# Side-chain edits to a minibinder for a Tc1-like transposase domain

The target, a bacterial Tc1-like transposase DDE domain-containing protein: MELWAMDEHRVGLKPMVRRLWVPWWETPIAKVQWRYEWVWVWGFVHPASGQTYWWLLPRVNIQLFNQVLADFAQHFSLGQNKHVILTVDQAGWHTGQDIVLPEGLHLEFLPPYSPELQPAERLWSILDEPIANRTFENIFELEQLLCNRCCVLLKQPELIRGLTHFHWWQDAKA

The starting binder, 75 residues long: MYRINRLGQSPEIALELLKLFPDEEVEIRALGFTLVKTSDGLEVTVNPDASDEDIEEARRVFSEAGVKFYELKRQ

Modelled complex:
Amino acid sequence: MELWAMDEHRVGLKPMVRRLWVPWWETPIAKVQWRYEWVWVWGFVHPASGQTYWWLLPRVNIQLFNQVLADFAQHFSLGQNKHVILTVDQAGWHTGQDIVLPEGLHLEFLPPYSPELQPAERLWSILDEPIANRTFENIFELEQLLCNRCCVLLKQPELIRGLTHFHWWQDAKA
Amino acid sequence: MYRINRLGQSPEIALELLKLFPDEEVEIRALGFTLVKTSDGLEVTVNPDASDEDIEEARRVFSEAGVKFYELKRQ
């Protein structure tokens, strides 16, 4: 039985100011459009191995959570003979009554206000590294960079293991 | 248009995701294929780096679902 963690991380664009040119006979109005657009990175980690699993989604809710869990279980072949305990925070979309758990997948909840106990929190600084000093014209440029970054991190399990594997975080042995 | 990116996403899950965006334009990028829903309809294209196995699985699933499947030949 493997012990995994997951969390969601919101990444956004900085506000952009746009100006419009108008004919001289009109009142010039500079249309300032403060645009806060977001990408949600859903990060799963198995700290004992450094294996990760990623989604980039436009929002968080129970329906998306159900589909992500279904894909996770299918991807890792969970079922009667393979079980995962997935450690998450107590967000409403992790705890609602409409949550559907696939066979072999079990949720375990962190105490409130306990980010130091969440291995997935260790993913965000290394995920965000390529975007820290950049500006983007639109959300799709940001999404593409984040997707490429997730692909790089997928191929670096030893780095992820070193970042996330707390000494007390142990898989359950049969 | 919303974009959904996931490495290794199955074609079946991609179709289920579309149901969560009934009034929205969405692009789903997955292993072997890209699924685009617009006001004009639903189209699936083959990604340039798709393996033959991924292409055949996507073709089978989307064909059974009645989704148009456009195959782009590699250059």

The site centres on a target strand running from Tyr53 to Leu57. The binder's first strand lies alongside it, and its first helix covers the target's Trp55 and the helix bearing Leu64, Gln67 and Asp71. On the other flank lie the target's Phe140, Glu143, Cys151 and Leu154.

All structures and effects on binding here are computed by a structure prediction model, not measured. Each variant is made from, and compared with, the best design so far, called the current lead.

## 1. Ile13 and Glu16

The binder's first helix receives tryptophan in place of Ile13, which packs on the target's Asp71, and aspartate in place of Glu16, which grazes Gln67. Predicted binding is weaker, and neither edit is kept. The model cannot place this variant reliably. The bulky indole may crowd the helix against the target, although the shorter acid could also contribute.

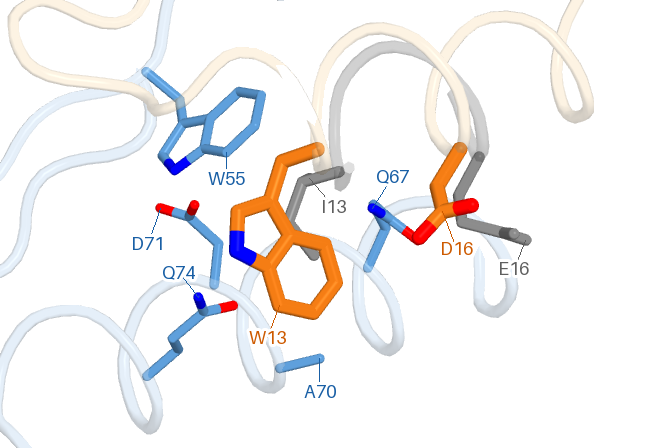
Trp13 and Asp16 near the target's Trp55, Gln67 and Asp71, with old side chains gray, new ones orange and target residues blue. Only one of the repeated predictions is pictured each time, with dashes for its possible hydrogen bonds; some don't hold up in repeat predictions, and the text doesn't count them.

## 2. Leu7 and Leu20

This variant has aspartate in place of Leu7, a loop residue touching the target's Cys151 and Leu154, and isoleucine in place of Leu20, a helix residue touching Gln63 and Leu64. It gives weaker predicted binding and no dependable pose. A carboxylate beside nonpolar side chains is a plausible cause, but isoleucine's different branching may matter too.

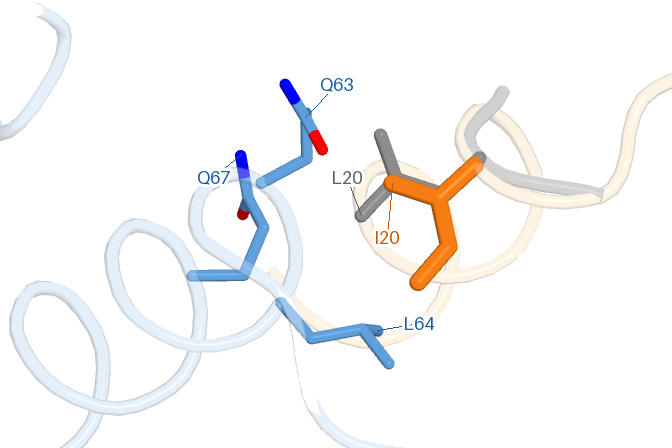
Isoleucine at position 20, overlaid on the lead's pose, near the target's Gln63 and Leu64.

## 3. Leu17 and Leu20

The binder takes aspartate in place of Leu17, which rests on the target's Trp55 and Gln67, and lysine in place of Leu20, which rests on Gln63 and Leu64. Predicted binding weakens, leaving the binder's placement uncertain. Both edits put charge on a nonpolar helix face, where shedding water is probably costly.

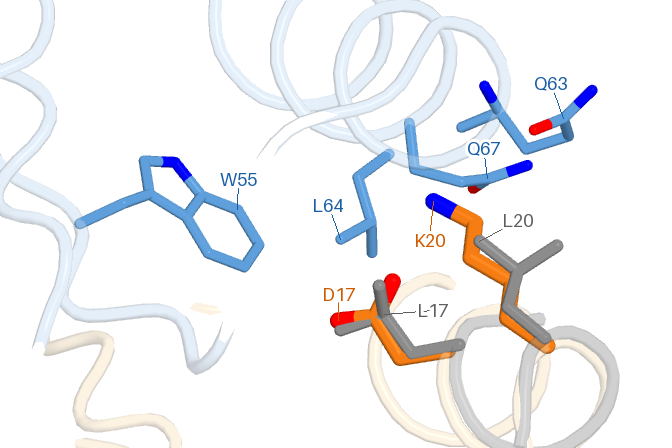
Asp17 and Lys20, overlaid on the lead's pose, near the target's Trp55, Leu64 and Gln67.

## 4. Gly32

The edit is threonine in place of Gly32, in a binder loop with no lasting target contact. Predicted binding is essentially unchanged, so the current lead stays. Threonine also makes no steady contact, suggesting that this position has little bearing on the interface.

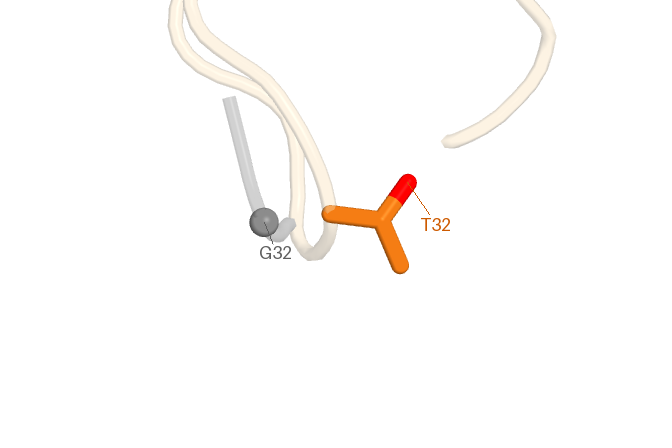
Threonine at position 32, with no target residue near enough to draw.

## 5. Arg6 and Glu16

Here the binder has valine in place of Arg6 and glutamine in place of Glu16. The arginine, on the first strand, hydrogen bonds to the target's Tyr53, packs on Trp55 and forms a salt bridge with Asp71; the glutamate only brushes Gln67. The result is weaker predicted binding, with no reliable pose. Valine may be too short to cover Trp55, though the edits cannot be judged separately.

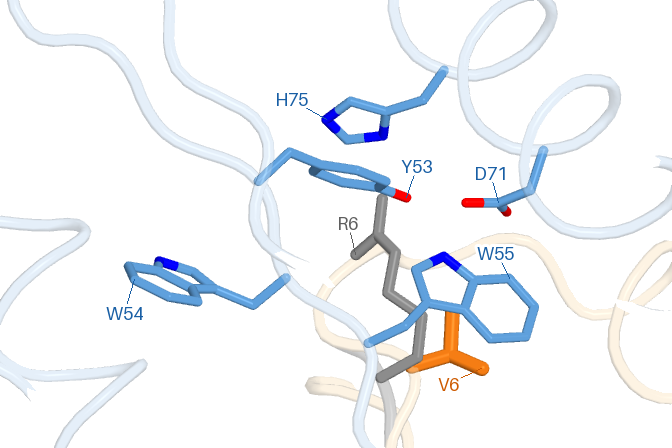
Valine at position 6 near the target's Tyr53, Trp55 and Asp71.

## 6. Leu17

The only edit is arginine in place of Leu17, the binder's helix contact with the target's Trp55 and Gln67. Predicted binding is weaker, and the model settles on no clear arrangement. This isolates position 17: a long, charged side chain apparently cannot substitute for leucine's compact packing against the indole.

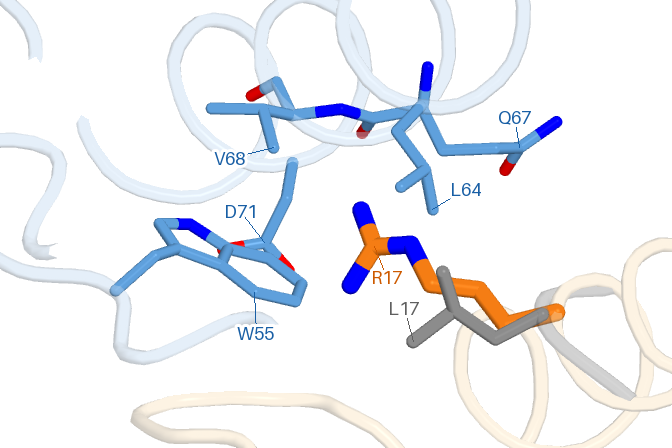
Arg17, overlaid on the lead's pose, near the target's Trp55, Gln67 and Asp71.

## 7. Leu17 and Phe21

This variant carries threonine in place of Leu17, again beside the target's Trp55 and Gln67, and glutamine in place of Phe21, a loop residue lying on Pro58, Arg59 and Leu64. Binding is predicted to be weaker, and the pose is unresolved. Both edits remove nonpolar surface, which likely loosens packing around the end of the helix.

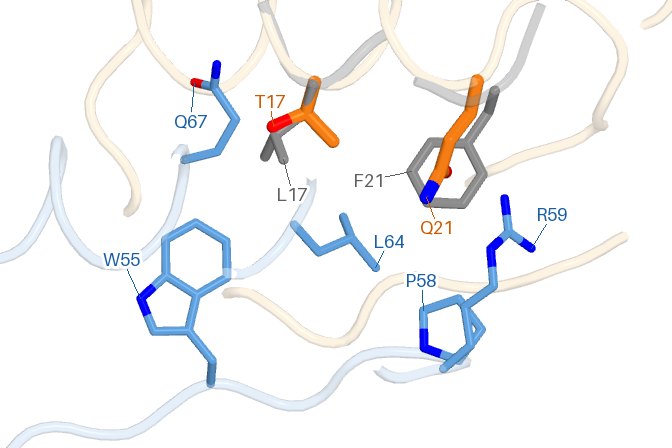
Thr17 and Gln21, overlaid on the lead's pose, near the target's Trp55, Pro58 and Leu64.

## 8. Leu20

The binder receives arginine in place of Leu20, which packs on the target's Gln63 and Leu64. Predicted binding is weaker than the current lead's, with no trustworthy placement. Leucine's shape and nonpolar character probably both suit Leu64, consistent with the earlier isoleucine and lysine variants.

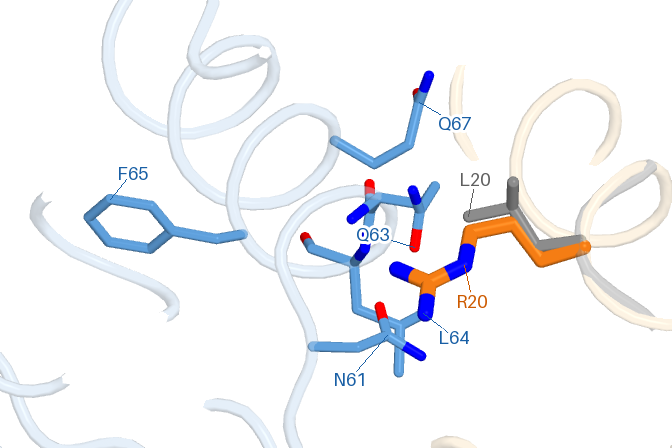
Arg20, overlaid on the lead's pose, near the target's Gln63 and Leu64.

## 9. Arg6 and Glu24

The edits are leucine in place of Arg6, which contacts the target's Tyr53, Trp55 and Asp71, and glutamine in place of Glu24, a loop residue paired with Arg59. Weaker predicted binding follows, again without a dependable pose. Neither salt bridge can survive these edits, but a poor fit of the branched leucine could equally be responsible.

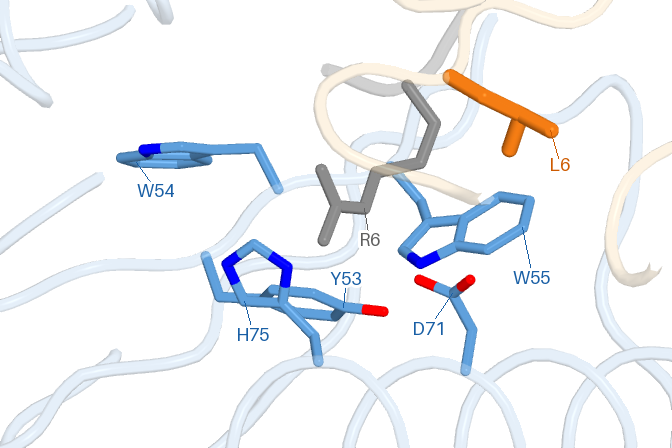
Leu6, overlaid on the lead's pose, near the target's Tyr53, Trp55 and Asp71.

## 10. Arg3

The binder's first strand takes glycine in place of Arg3, which packs on the target's Phe140 and Glu143 and forms a salt bridge with the latter. Predicted binding weakens, and the complex is no longer clearly defined. Glycine offers neither packing nor charge, and its flexibility may also unsettle the strand.

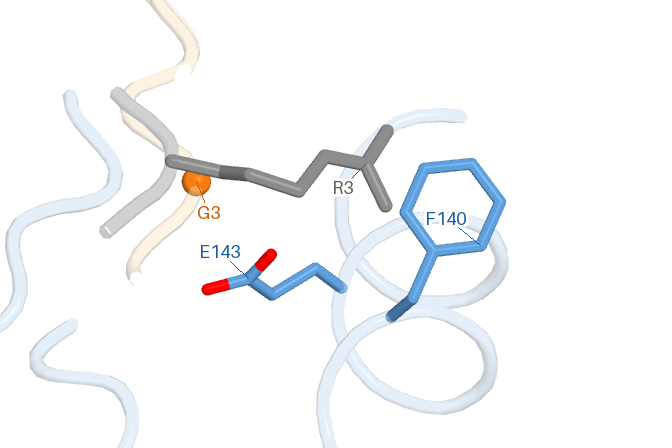
Glycine at position 3 near the target's Phe140 and Glu143.

## 11. Ile4

This variant has threonine in place of Ile4, a strand residue packed on the target's Trp55 and Leu57. Its predicted binding is weaker and its placement uncertain. Threonine keeps the beta branching that suits strands, so the likely problem is a smaller, more polar side chain on a hydrophobic patch.

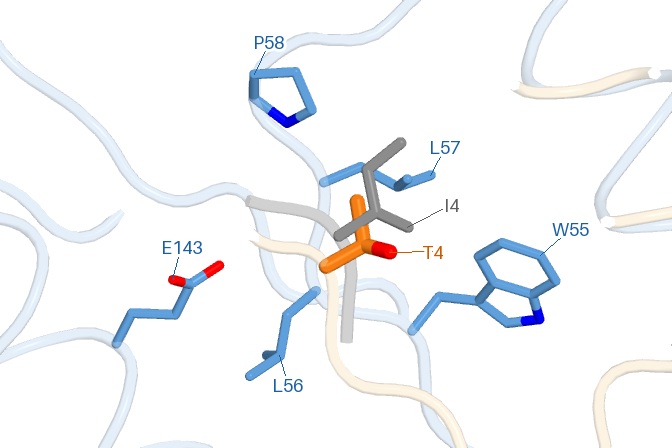
Threonine at position 4 near the target's Trp55 and Leu57.

## 12. Arg6 and Val26

The binder takes methionine in place of Arg6, the partner of the target's Tyr53, Trp55 and Asp71, and isoleucine in place of Val26, a second-strand residue with no steady target contact. Predicted binding is much stronger, and this variant becomes the current lead.

Met6 packs on Trp55 without arginine's polar contacts, and Ile26 remains off the interface. The binder's Leu7 now packs on Tyr53, and the backbone of Gly8 hydrogen bonds to that tyrosine. Unbranched, flexible methionine may let this loop settle in a way valine and leucine do not. However, each was tried with a different companion edit, and Ile26 could help from within the fold.

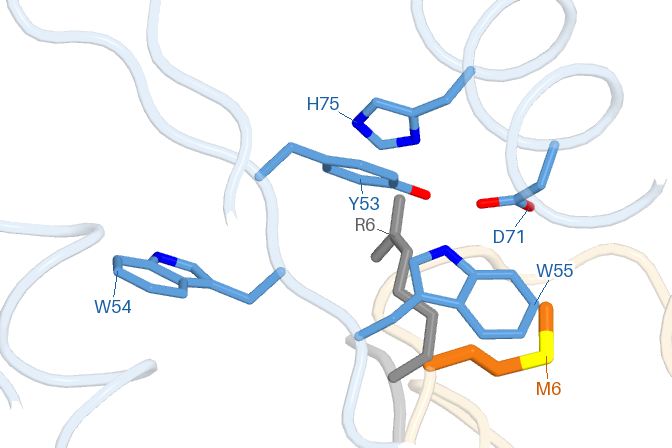
Methionine at position 6 near the target's Tyr53, Trp55 and Asp71.

## 13. Ile4 and Arg29

The edits are valine in place of Ile4, now touching the target's Trp55, Leu57 and Pro58, and lysine in place of Arg29, which hydrogen bonds to Gln144 from the binder's second strand. Predicted binding is much weaker, with no reliable pose. Valine may underfill the patch, as threonine seemed to, and lysine may miss the hydrogen bond.

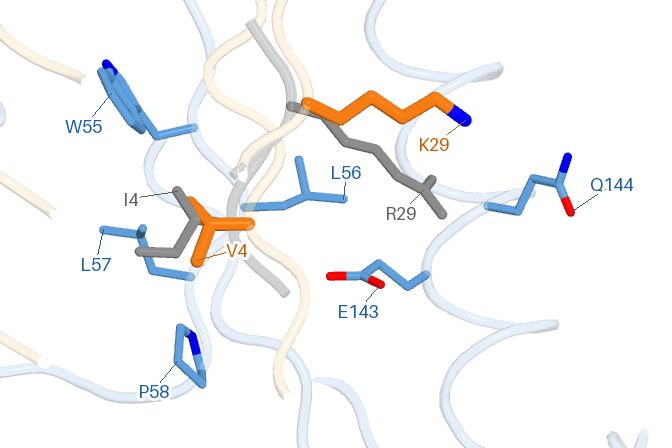
Val4 and Lys29 near the target's Trp55, Leu57, Pro58 and Gln144.

## 14. Asn5

This variant has histidine in place of Asn5, which packs on the target's Leu56 and pairs with it through a backbone hydrogen bond. Predicted binding is stronger, so histidine joins the current lead. His5 makes the same contacts, which therefore do not explain the gain; its ring may simply fill the space beside Leu56 better.

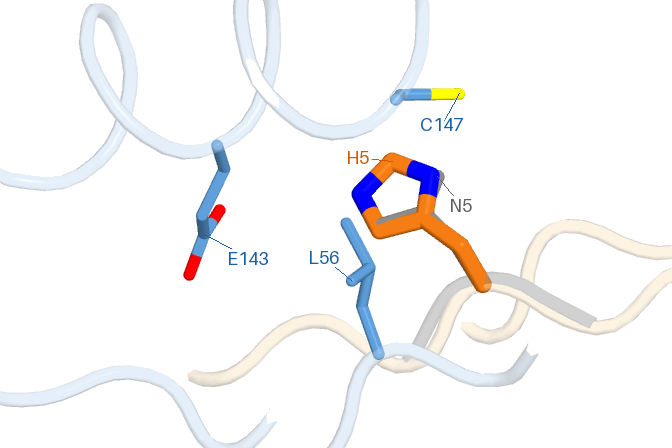
Histidine at position 5 near the target's Leu56, Glu143 and Cys147.

## 15. Tyr2 and His5

The binder's first strand receives isoleucine in place of Tyr2, which packs on the target's Pro58, and asparagine in place of His5, the partner of Leu56. Much weaker predicted binding results, and the current lead stands. Both positions keep their contacts, but the binder's Leu7 and Gly8 lose theirs with Tyr53. Undoing the histidine edit probably explains part of the drop, and isoleucine may add to it.

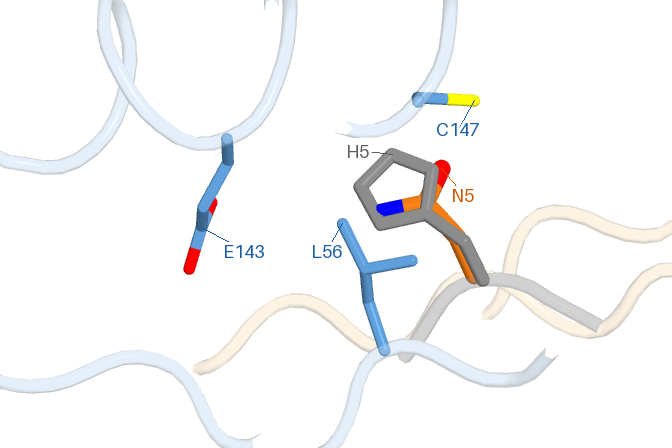
Asparagine restored at position 5 near the target's Leu56, Glu143 and Cys147.

## 16. Tyr2

The edit is proline in place of Tyr2, the binder's contact with the target's Pro58. Predicted binding stays about level, and the current lead keeps its tyrosine. Pro2 still packs on Pro58, while the binder's His5 gains a hydrogen bond to Glu143. An aromatic ring seems unnecessary here.

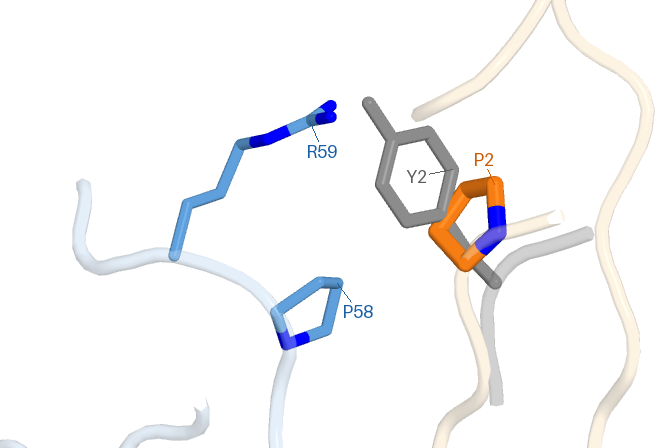
Proline at position 2 near the target's Pro58 and Arg59.

## 17. Leu7 and Glu64

This variant carries phenylalanine in place of Leu7, which now touches the target's Tyr53 and Leu154, and alanine in place of Glu64, on the binder's second helix and without steady target contact. Predicted binding is stronger, and both edits enter the current lead.

Phe7 packs on the target's Trp54, Trp55, Cys147, Cys150 and Leu154, while Ala64 stays off the interface. The binder's Ile4 touches Pro58 and Ile13 reaches Trp55, but Glu24 loses its salt bridge with Arg59. The larger ring plausibly fills a hydrophobic pocket, although no variant separates it from the alanine edit.

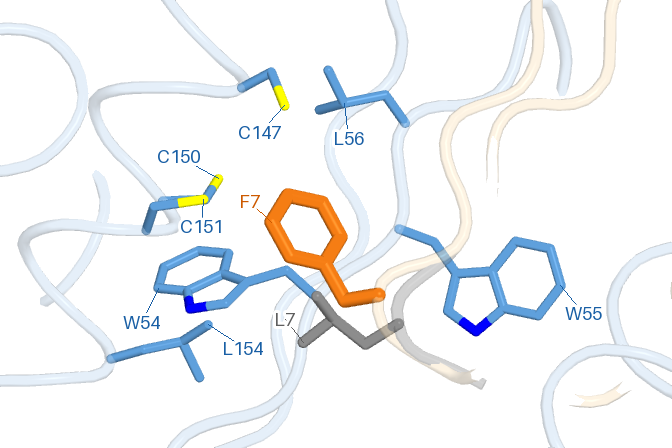
Phenylalanine at position 7 near the target's Trp54, Cys147, Cys150 and Leu154.

## The resulting design

The best design overall: MYRIHMFGQSPEIALELLKLFPDEEIEIRALGFTLVKTSDGLEVTVNPDASDEDIEEARRVFSAAGVKFYELKRQ

It carries His5, Met6, Phe7, Ile26 and Ala64. Its interface is modelled with confidence, and predicted binding is much stronger than at the start.

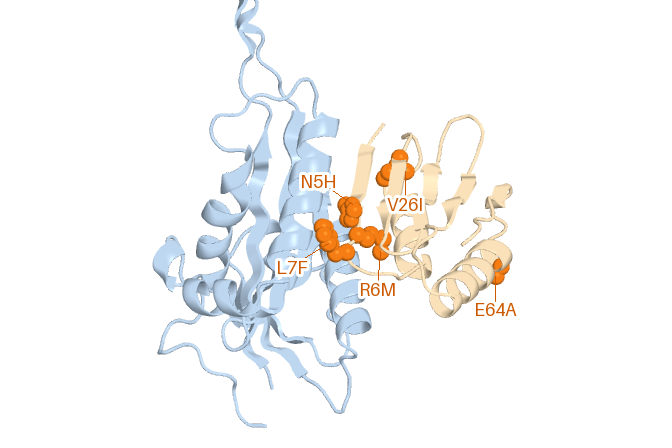
The whole final complex, with the target pale blue, the binder pale orange and side chains that differ from the start as orange spheres.

## What this target wants

The predictions favor a binder strand paired with the target's Leu56, with nonpolar side chains gathered around Trp55. Along that strand they favor arginine at binder position 3 against Phe140 and Glu143, isoleucine at 4 and histidine at 5. Methionine at 6 and phenylalanine at 7 belong to the best combination, though each arrived with another edit. In and just beyond the helix, they favor retaining Ile13, Leu17, Leu20 and Phe21 over the target surface from Trp55 to Asp71.

The edits to avoid, by these predictions, are arginine at binder position 17 or 20, glycine at 3 and threonine at 4. Paired edits also caution against charge at 7, a smaller side chain at 4 and great bulk at 13. Position 2 tolerates proline and position 32 threonine. The best design lacks the starting salt bridges to the target's Arg59, Asp71 and Glu143, suggesting that the predictions favor well-fitted nonpolar packing over charge pairing at this site.